Biochemist: The target is the AP complex subunit sigma from Hamiltosporidium: MILKILGFNRKKEIRITRTYFKISIDDKTIIKEILLLKEPDKIIKKEKFTILFEKFASIILCFVVDNSENLFYISNAMNTFVIVLDKYFKRVCELNLIYSFDKVHYLLDNYICNGKVIETDEITILNKMNIFQEKILNEKY

The starting minibinder is: PPHYLSEKKMRIVLNDLVSAFKRNGYSEKTREKARKAFDKLLKSGKKFTYYEFRQEILKQAFGVN

Structure prediction before any mutation:
Amino acid sequence: MILKILGFNRKKEIRITRTYFKISIDDKTIIKEILLLKEPDKIIKKEKFTILFEKFASIILCFVVDNSENLFYISNAMNTFVIVLDKYFKRVCELNLIYSFDKVHYLLDNYICNGKVIETDEITILNKMNIFQEKILNEKY
Amino acid sequence: PPHYLSEKKMRIVLNDLVSAFKRNGYSEKTREKARKAFDKLLKSGKKFTYYEFRQEILKQAFGVN
Repeated sequence: MILKILGFNRKKEIRITRTYFKISIDDKTIIKEILLLKEPDKIIKKEKFTILFEKFASIILCFVVDNSENLFYISNAMNTFVIVLDKYFKRVCELNLIYSFDKVHYLLDNYICNGKVIETDEITILNKMNIFQEKILNEKY
Repeated sequence: PPHYLSEKKMRIVLNDLVSAFKRNGYSEKTREKARKAFDKLLKSGKKFTYYEFRQEILKQAFGVN
């Protein structure tokens, strides 16, 4: 089960955050531990959870998962998230994560439910993203 | 002519953004920055379209320069 998703820049500023289940470690501690490591795409194994992280778009993306998870499946899930964001924004950048933060979280809603990956097909995820944008505009303004 | 938001609609947009910050686990500091930005924009007397208003709120909430 995925417990938390965190995206942050080198200034430790949070750009993506989602918590599915509470964990014993706070965001500041996670960020500090990752920034102390010099290696990209690193795994940090803890007693009750595992931290996977990788770089994209000038930020570090982090998935915190319970120790029962298949790390290859989680790594593929992280890669799919980055690929879909990159395709949606046509070269995703940090400003996209800021000014379209709600679209990023909508993508997570179509992709991960209660800490479980519910979709693996990039095209299906992208199609749902376009539908959501139209619905929001028509309903509110 | 551009579709400027009324003050009522600006409050709706702000409340939706603040709710989205809270639901997605962003800090109270982020929500506080968004509310302070709203107060400043209202006091300015400027008119904003939806996208202009949203963009200014997010710029301040995330601390973009």

Structural biologist: All structures and binding outcomes here are computed predictions, untested by experiment.

Biochemist: The first candidate changes binder Ala20 to Ile. In helix 1, the alanine rests against the target's Phe101. What happens?

Structural biologist: Computed binding goes up, and this becomes the working design. Ile20 keeps that contact and also reaches target Asp102, probably filling space that alanine leaves empty.

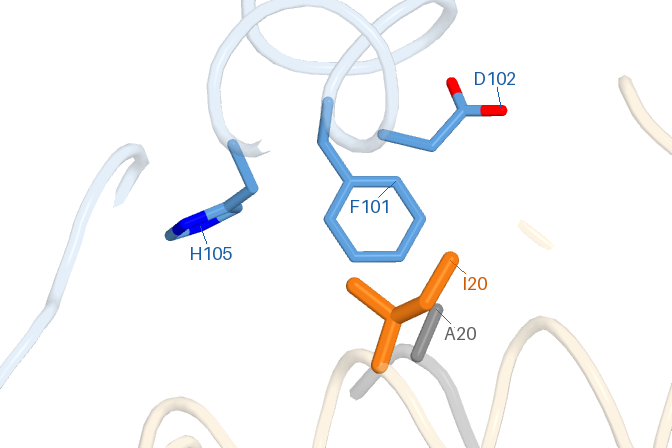
Ala20 to Ile, with the old side chain gray, the new one orange, and target Phe101, Asp102 and His105 blue. These views use one predicted model apiece and draw its polar contacts as dashes; the text goes by what most predictions agree on, which may be fewer bonds.

Biochemist: The binder's Phe21 also touches target Phe101. What about Phe21 to Leu?

Structural biologist: That is a poorer predicted binder, so Phe21 stays. Leucine still meets Phe101, but may fit against it less well than another aromatic ring does.

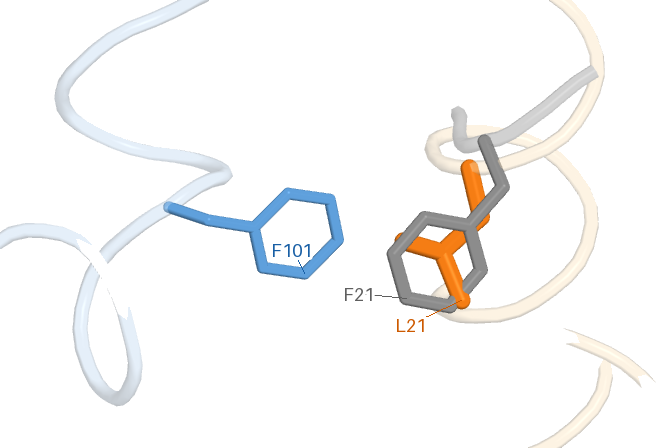
Phe21 to Leu, beside target Phe101.

Biochemist: In binder helix 3, Tyr50 lies against target Lys140. Arg54 hydrogen-bonds to the target's Tyr99 backbone and forms a salt bridge with its Asp102, though near its like-charged Lys103. How about Tyr50 to Leu with Arg54 to Trp?

Structural biologist: The pair scores far below the working design. No reliable binding arrangement emerges. Losing the salt bridge is a plausible cause, but either mutation could contribute.

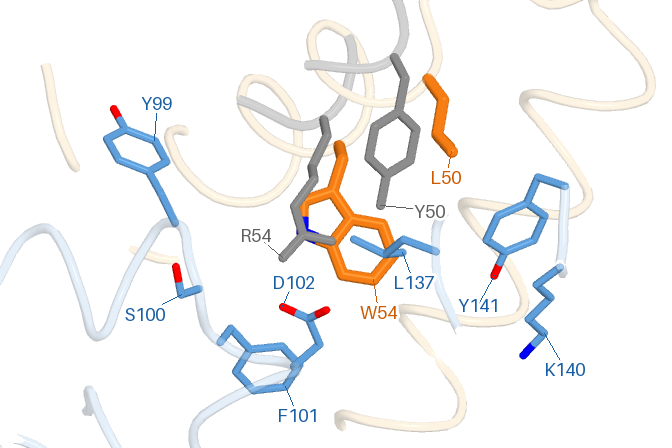
Tyr50 to Leu and Arg54 to Trp, with target residues including Tyr99, Asp102, Lys140 and Tyr141.

Biochemist: And Arg54 to Ala alone, trimming the side chain that bonds to target Tyr99 and Asp102?

Structural biologist: Computed binding goes down sharply. The binder cannot be placed with confidence, which suggests that arginine's polar bonds anchor it.

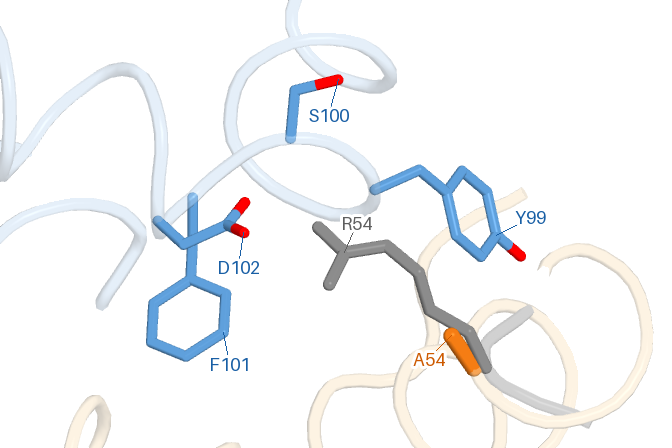
Arg54 to Ala, laid onto the earlier design's pose, with target Tyr99 through Asp102.

Biochemist: What if Arg54 to Phe puts a large ring in place of those same bonds?

Structural biologist: It is a much poorer predicted binder than the working design. Its placement is again uncertain, so bulk apparently cannot replace charge and hydrogen bonding.

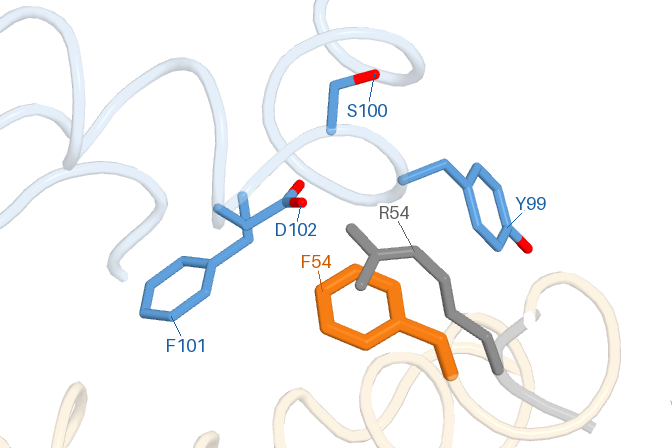
Arg54 to Phe, with target Tyr99 through Asp102.

Biochemist: The binder's Ile20 contacts target Phe101 and Asp102. How does Ile20 to Trp fare?

Structural biologist: It scores below the working design, and Ile20 remains. Tryptophan keeps both partners and adds target His105, so the contacts alone don't explain the drop. Perhaps a medium-sized side chain fits best.

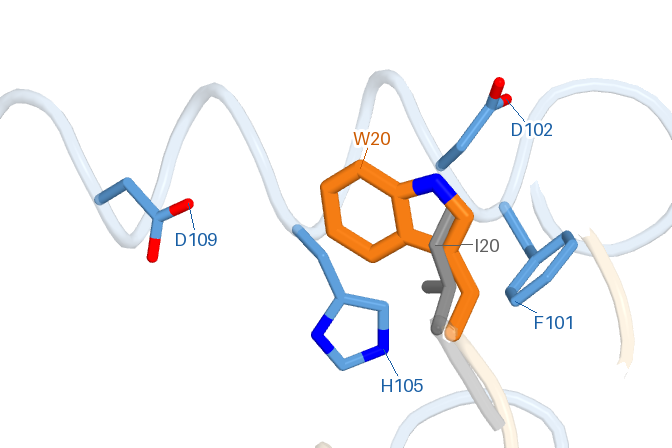
Ile20 to Trp, with target Phe101, Asp102, His105 and Asp109.

Biochemist: Binder Phe21 leans on target Phe101. Tyr26, in a binder loop, touches the target's Thr17, Phe101 and His105, and hydrogen-bonds to His105 and the Arg15 backbone. What of Phe21 to His with Tyr26 to Leu?

Structural biologist: Computed binding is about level, and the working design stands. However, the binder sits differently, with His21 against target Cys113 and Leu26 lacking a steady partner. The tie therefore doesn't show that the original interface tolerates these mutations.

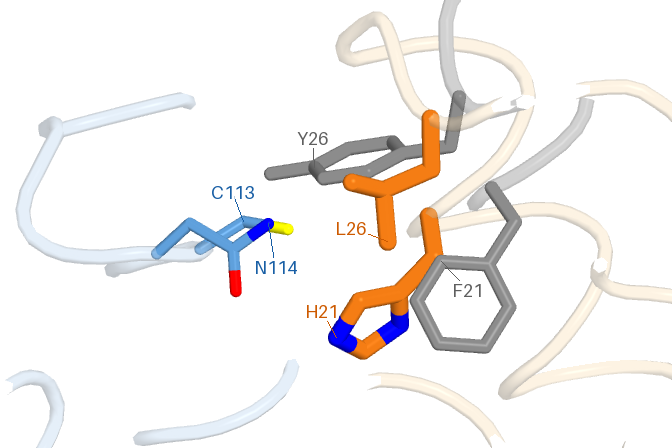
Phe21 to His and Tyr26 to Leu, with the old binder laid onto the new pose near target Cys113 and Asn114.

Biochemist: In binder helix 3, Tyr50 contacts target Lys140, while Phe62 lies against target Arg15, Ile98 and Phe101 and makes a backbone hydrogen bond to Arg15. What comes of Tyr50 to Asp with Phe62 to Leu?

Structural biologist: The result is a far poorer predicted binder, so neither is kept. No convincing bound position appears. Removing both rings probably costs packing surface, but the effects of the two mutations can't be told apart.

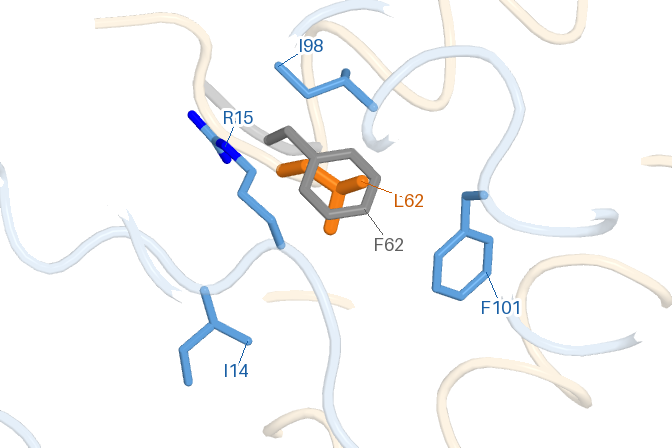
Phe62 to Leu, with target Ile14, Arg15, Ile98 and Phe101.

Biochemist: Asn24, in binder helix 1, hydrogen-bonds to target Arg18 and His105 and nestles against that histidine. What does Asn24 to Val do?

Structural biologist: Computed binding goes down steeply. The binder shifts, Val24 meets target Ile118, and binder Tyr26 loses its Phe101 contact and His105 hydrogen bond. Valine's side chain cannot form the hydrogen bonds that probably hold this region in position.

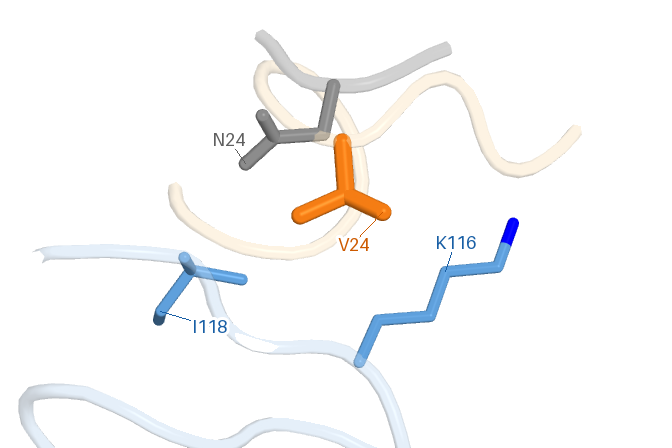
Asn24 to Val, with the old binder laid onto the new pose near target Lys116 and Ile118.

Biochemist: Consider Tyr26 to Gln, at the binder residue spanning target Arg15, Thr17, Phe101 and His105.

Structural biologist: That candidate scores far below the working design and has no dependable docking position. Glutamine can hydrogen-bond, but likely lacks the reach and flat surface needed here.

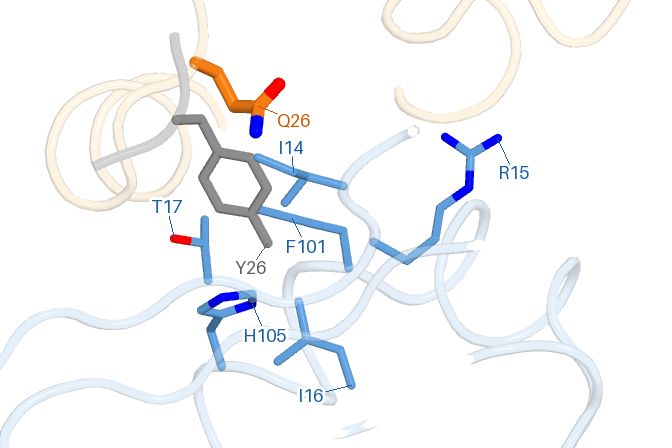
Tyr26 to Gln, with target Ile14 through Thr17, Phe101 and His105.

Biochemist: Binder Leu17 in helix 1 touches target Phe101, and Gln55 in helix 3 touches target Tyr99. What about Leu17 to Ile with Gln55 to Asn?

Structural biologist: This is a better predicted binder and becomes the working design. Both residues keep their partners. Elsewhere, binder Asn24 gains packing against target Arg18 and a backbone-to-backbone hydrogen bond with target Thr19. Binder Tyr26 gains a hydrogen bond to the target's Thr17 backbone while losing contact with Phe101. The binder may settle more snugly against the target's strand, though neither mutation can be credited alone.

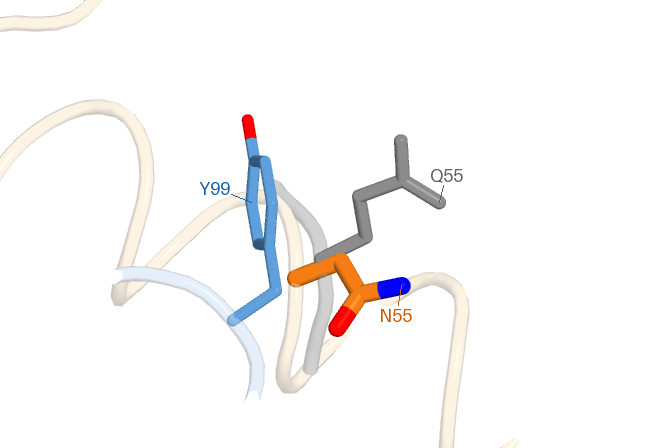
Gln55 to Asn, beside target Tyr99.

Biochemist: Binder Ile12, in helix 1, rests on target Tyr141, and Arg54 still bonds to target Tyr99 and Asp102. How about Ile12 to Lys with Arg54 to His?

Structural biologist: Together they make a much poorer predicted binder. Lys12 finds no consistent partner, and His54 only grazes Tyr99 and Asp102. Histidine, shorter and mostly uncharged, probably cannot maintain the salt bridge, although the effects aren't separated here.

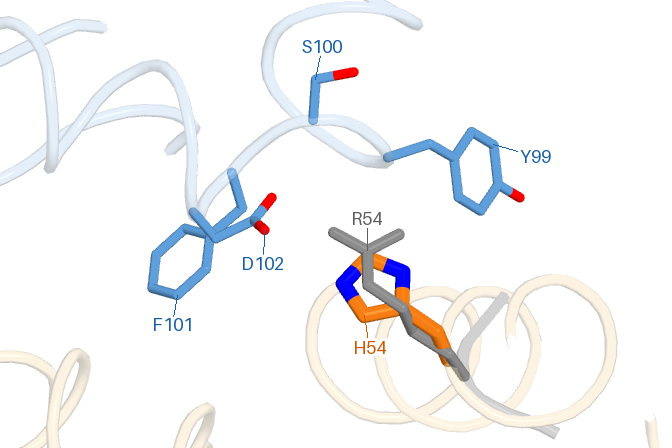
Arg54 to His, with target Tyr99 through Asp102.

Biochemist: A helical turn from Arg54 and its bonds, binder Leu58 sits against target Tyr99 and Phe101. What follows from Arg54 to Leu with Leu58 to Thr?

Structural biologist: Computed binding falls a long way, with no trustworthy placement. The pair removes a charge and reduces hydrophobic surface at position 58, and either loss might matter.

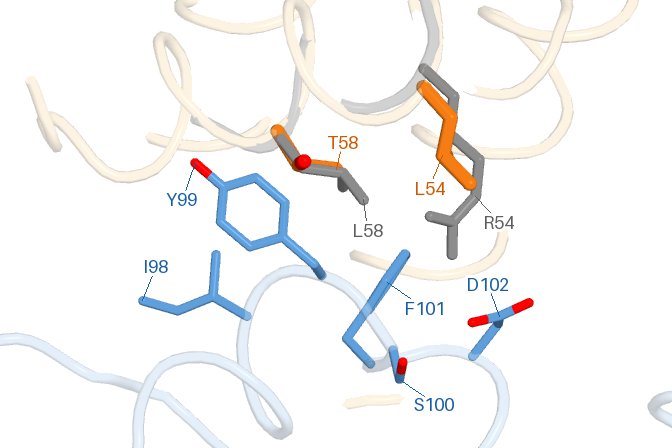
Arg54 to Leu and Leu58 to Thr, laid onto the earlier design's pose, with target Ile98 through Asp102.

Biochemist: Suppose Ile12 to Lys comes with Leu58 to Val, altering the contact with target Tyr141 and those with target Tyr99 and Phe101.

Structural biologist: It scores about the same, so the working design is unchanged. Lys12 lies near the target's like-charged Lys140, while Val58 keeps leucine's partners and adds target Ile98. Binder Tyr26 loses its contact with target Ile16 and its bond to the Thr17 backbone. Gains and losses may cancel, and the result hints that His54 is the main problem in the earlier Lys12 pairing.

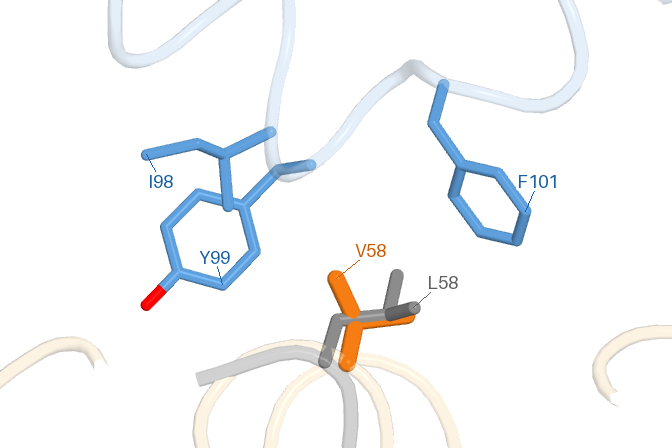
Leu58 to Val, with target Ile98, Tyr99 and Phe101.

Biochemist: Arg54 to Gln puts a neutral, polar side chain where arginine bonds to target Tyr99 and Asp102. What is the outcome?

Structural biologist: It scores far below the working design. Gln54 makes neither bond and merely brushes target Lys140. Polarity seems insufficient without arginine's length and charge.

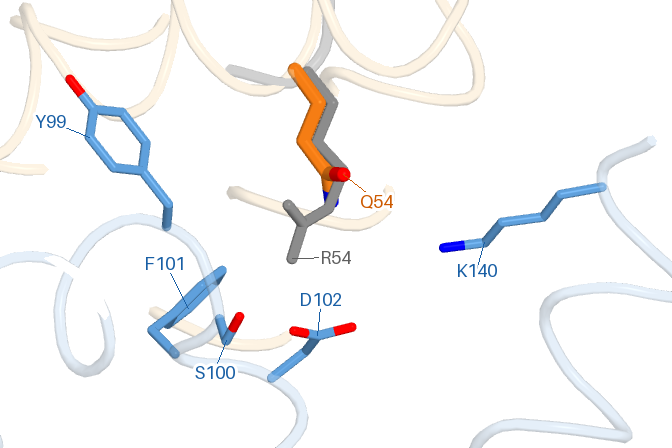
Arg54 to Gln, with target Tyr99 through Asp102 and Lys140.

Biochemist: His3, in a binder loop, skims target Tyr141. Binder Asn24 hydrogen-bonds with target Arg18, Thr19 and His105, partly through its backbone. What about His3 to Phe with Asn24 to Leu?

Structural biologist: Computed binding goes down heavily, and neither is kept. Phe3 has no lasting contact. Leu24 lies against target Phe101 and His105 without those hydrogen bonds, and binder Tyr26 loses its contact with target Ile16 and its bonds to Thr17 and His105. As with valine, a disrupted polar network is the likely cause, though Phe3 could contribute.

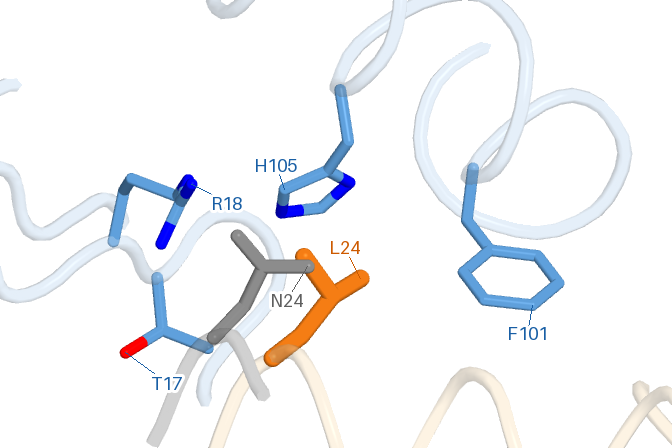
Asn24 to Leu, with target Thr17, Arg18, Phe101 and His105.

Biochemist: Which design comes out best overall?

Structural biologist: The one carrying Leu17 to Ile, Ala20 to Ile and Gln55 to Asn. It is a far better predicted binder than the start, with a confidently modelled interface: PPHYLSEKKMRIVLNDIVSIFKRNGYSEKTREKARKAFDKLLKSGKKFTYYEFRNEILKQAFGVN

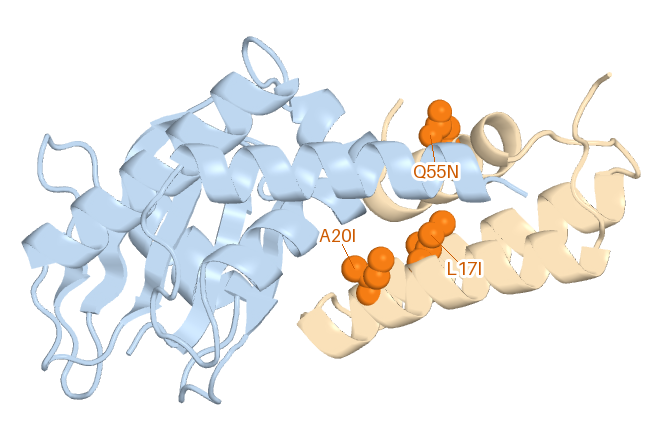
The final complex, with the target pale blue, the binder pale orange, and side chains that differ from the start as orange spheres.

Biochemist: So what does this target want from a binder?

Structural biologist: The predictions favor hydrophobic cover for target Phe101, supplied by binder Ile17, Ile20, Phe21, Leu58 and Phe62. Position 20 does better with isoleucine than with alanine or tryptophan, and position 21 with phenylalanine than with leucine. Binder Asn55 lies against target Tyr99, but its benefit is seen only together with Ile17.

Around that patch, they favor specific polar anchors: binder Arg54 for the target's Asp102 and Tyr99 backbone, and binder Asn24 and Tyr26 for the target's His105 and its strand from Arg15 to Thr19. They argue against replacing Arg54 with an uncharged residue, making position 24 hydrophobic, or trading the Tyr26 ring for a flexible amide.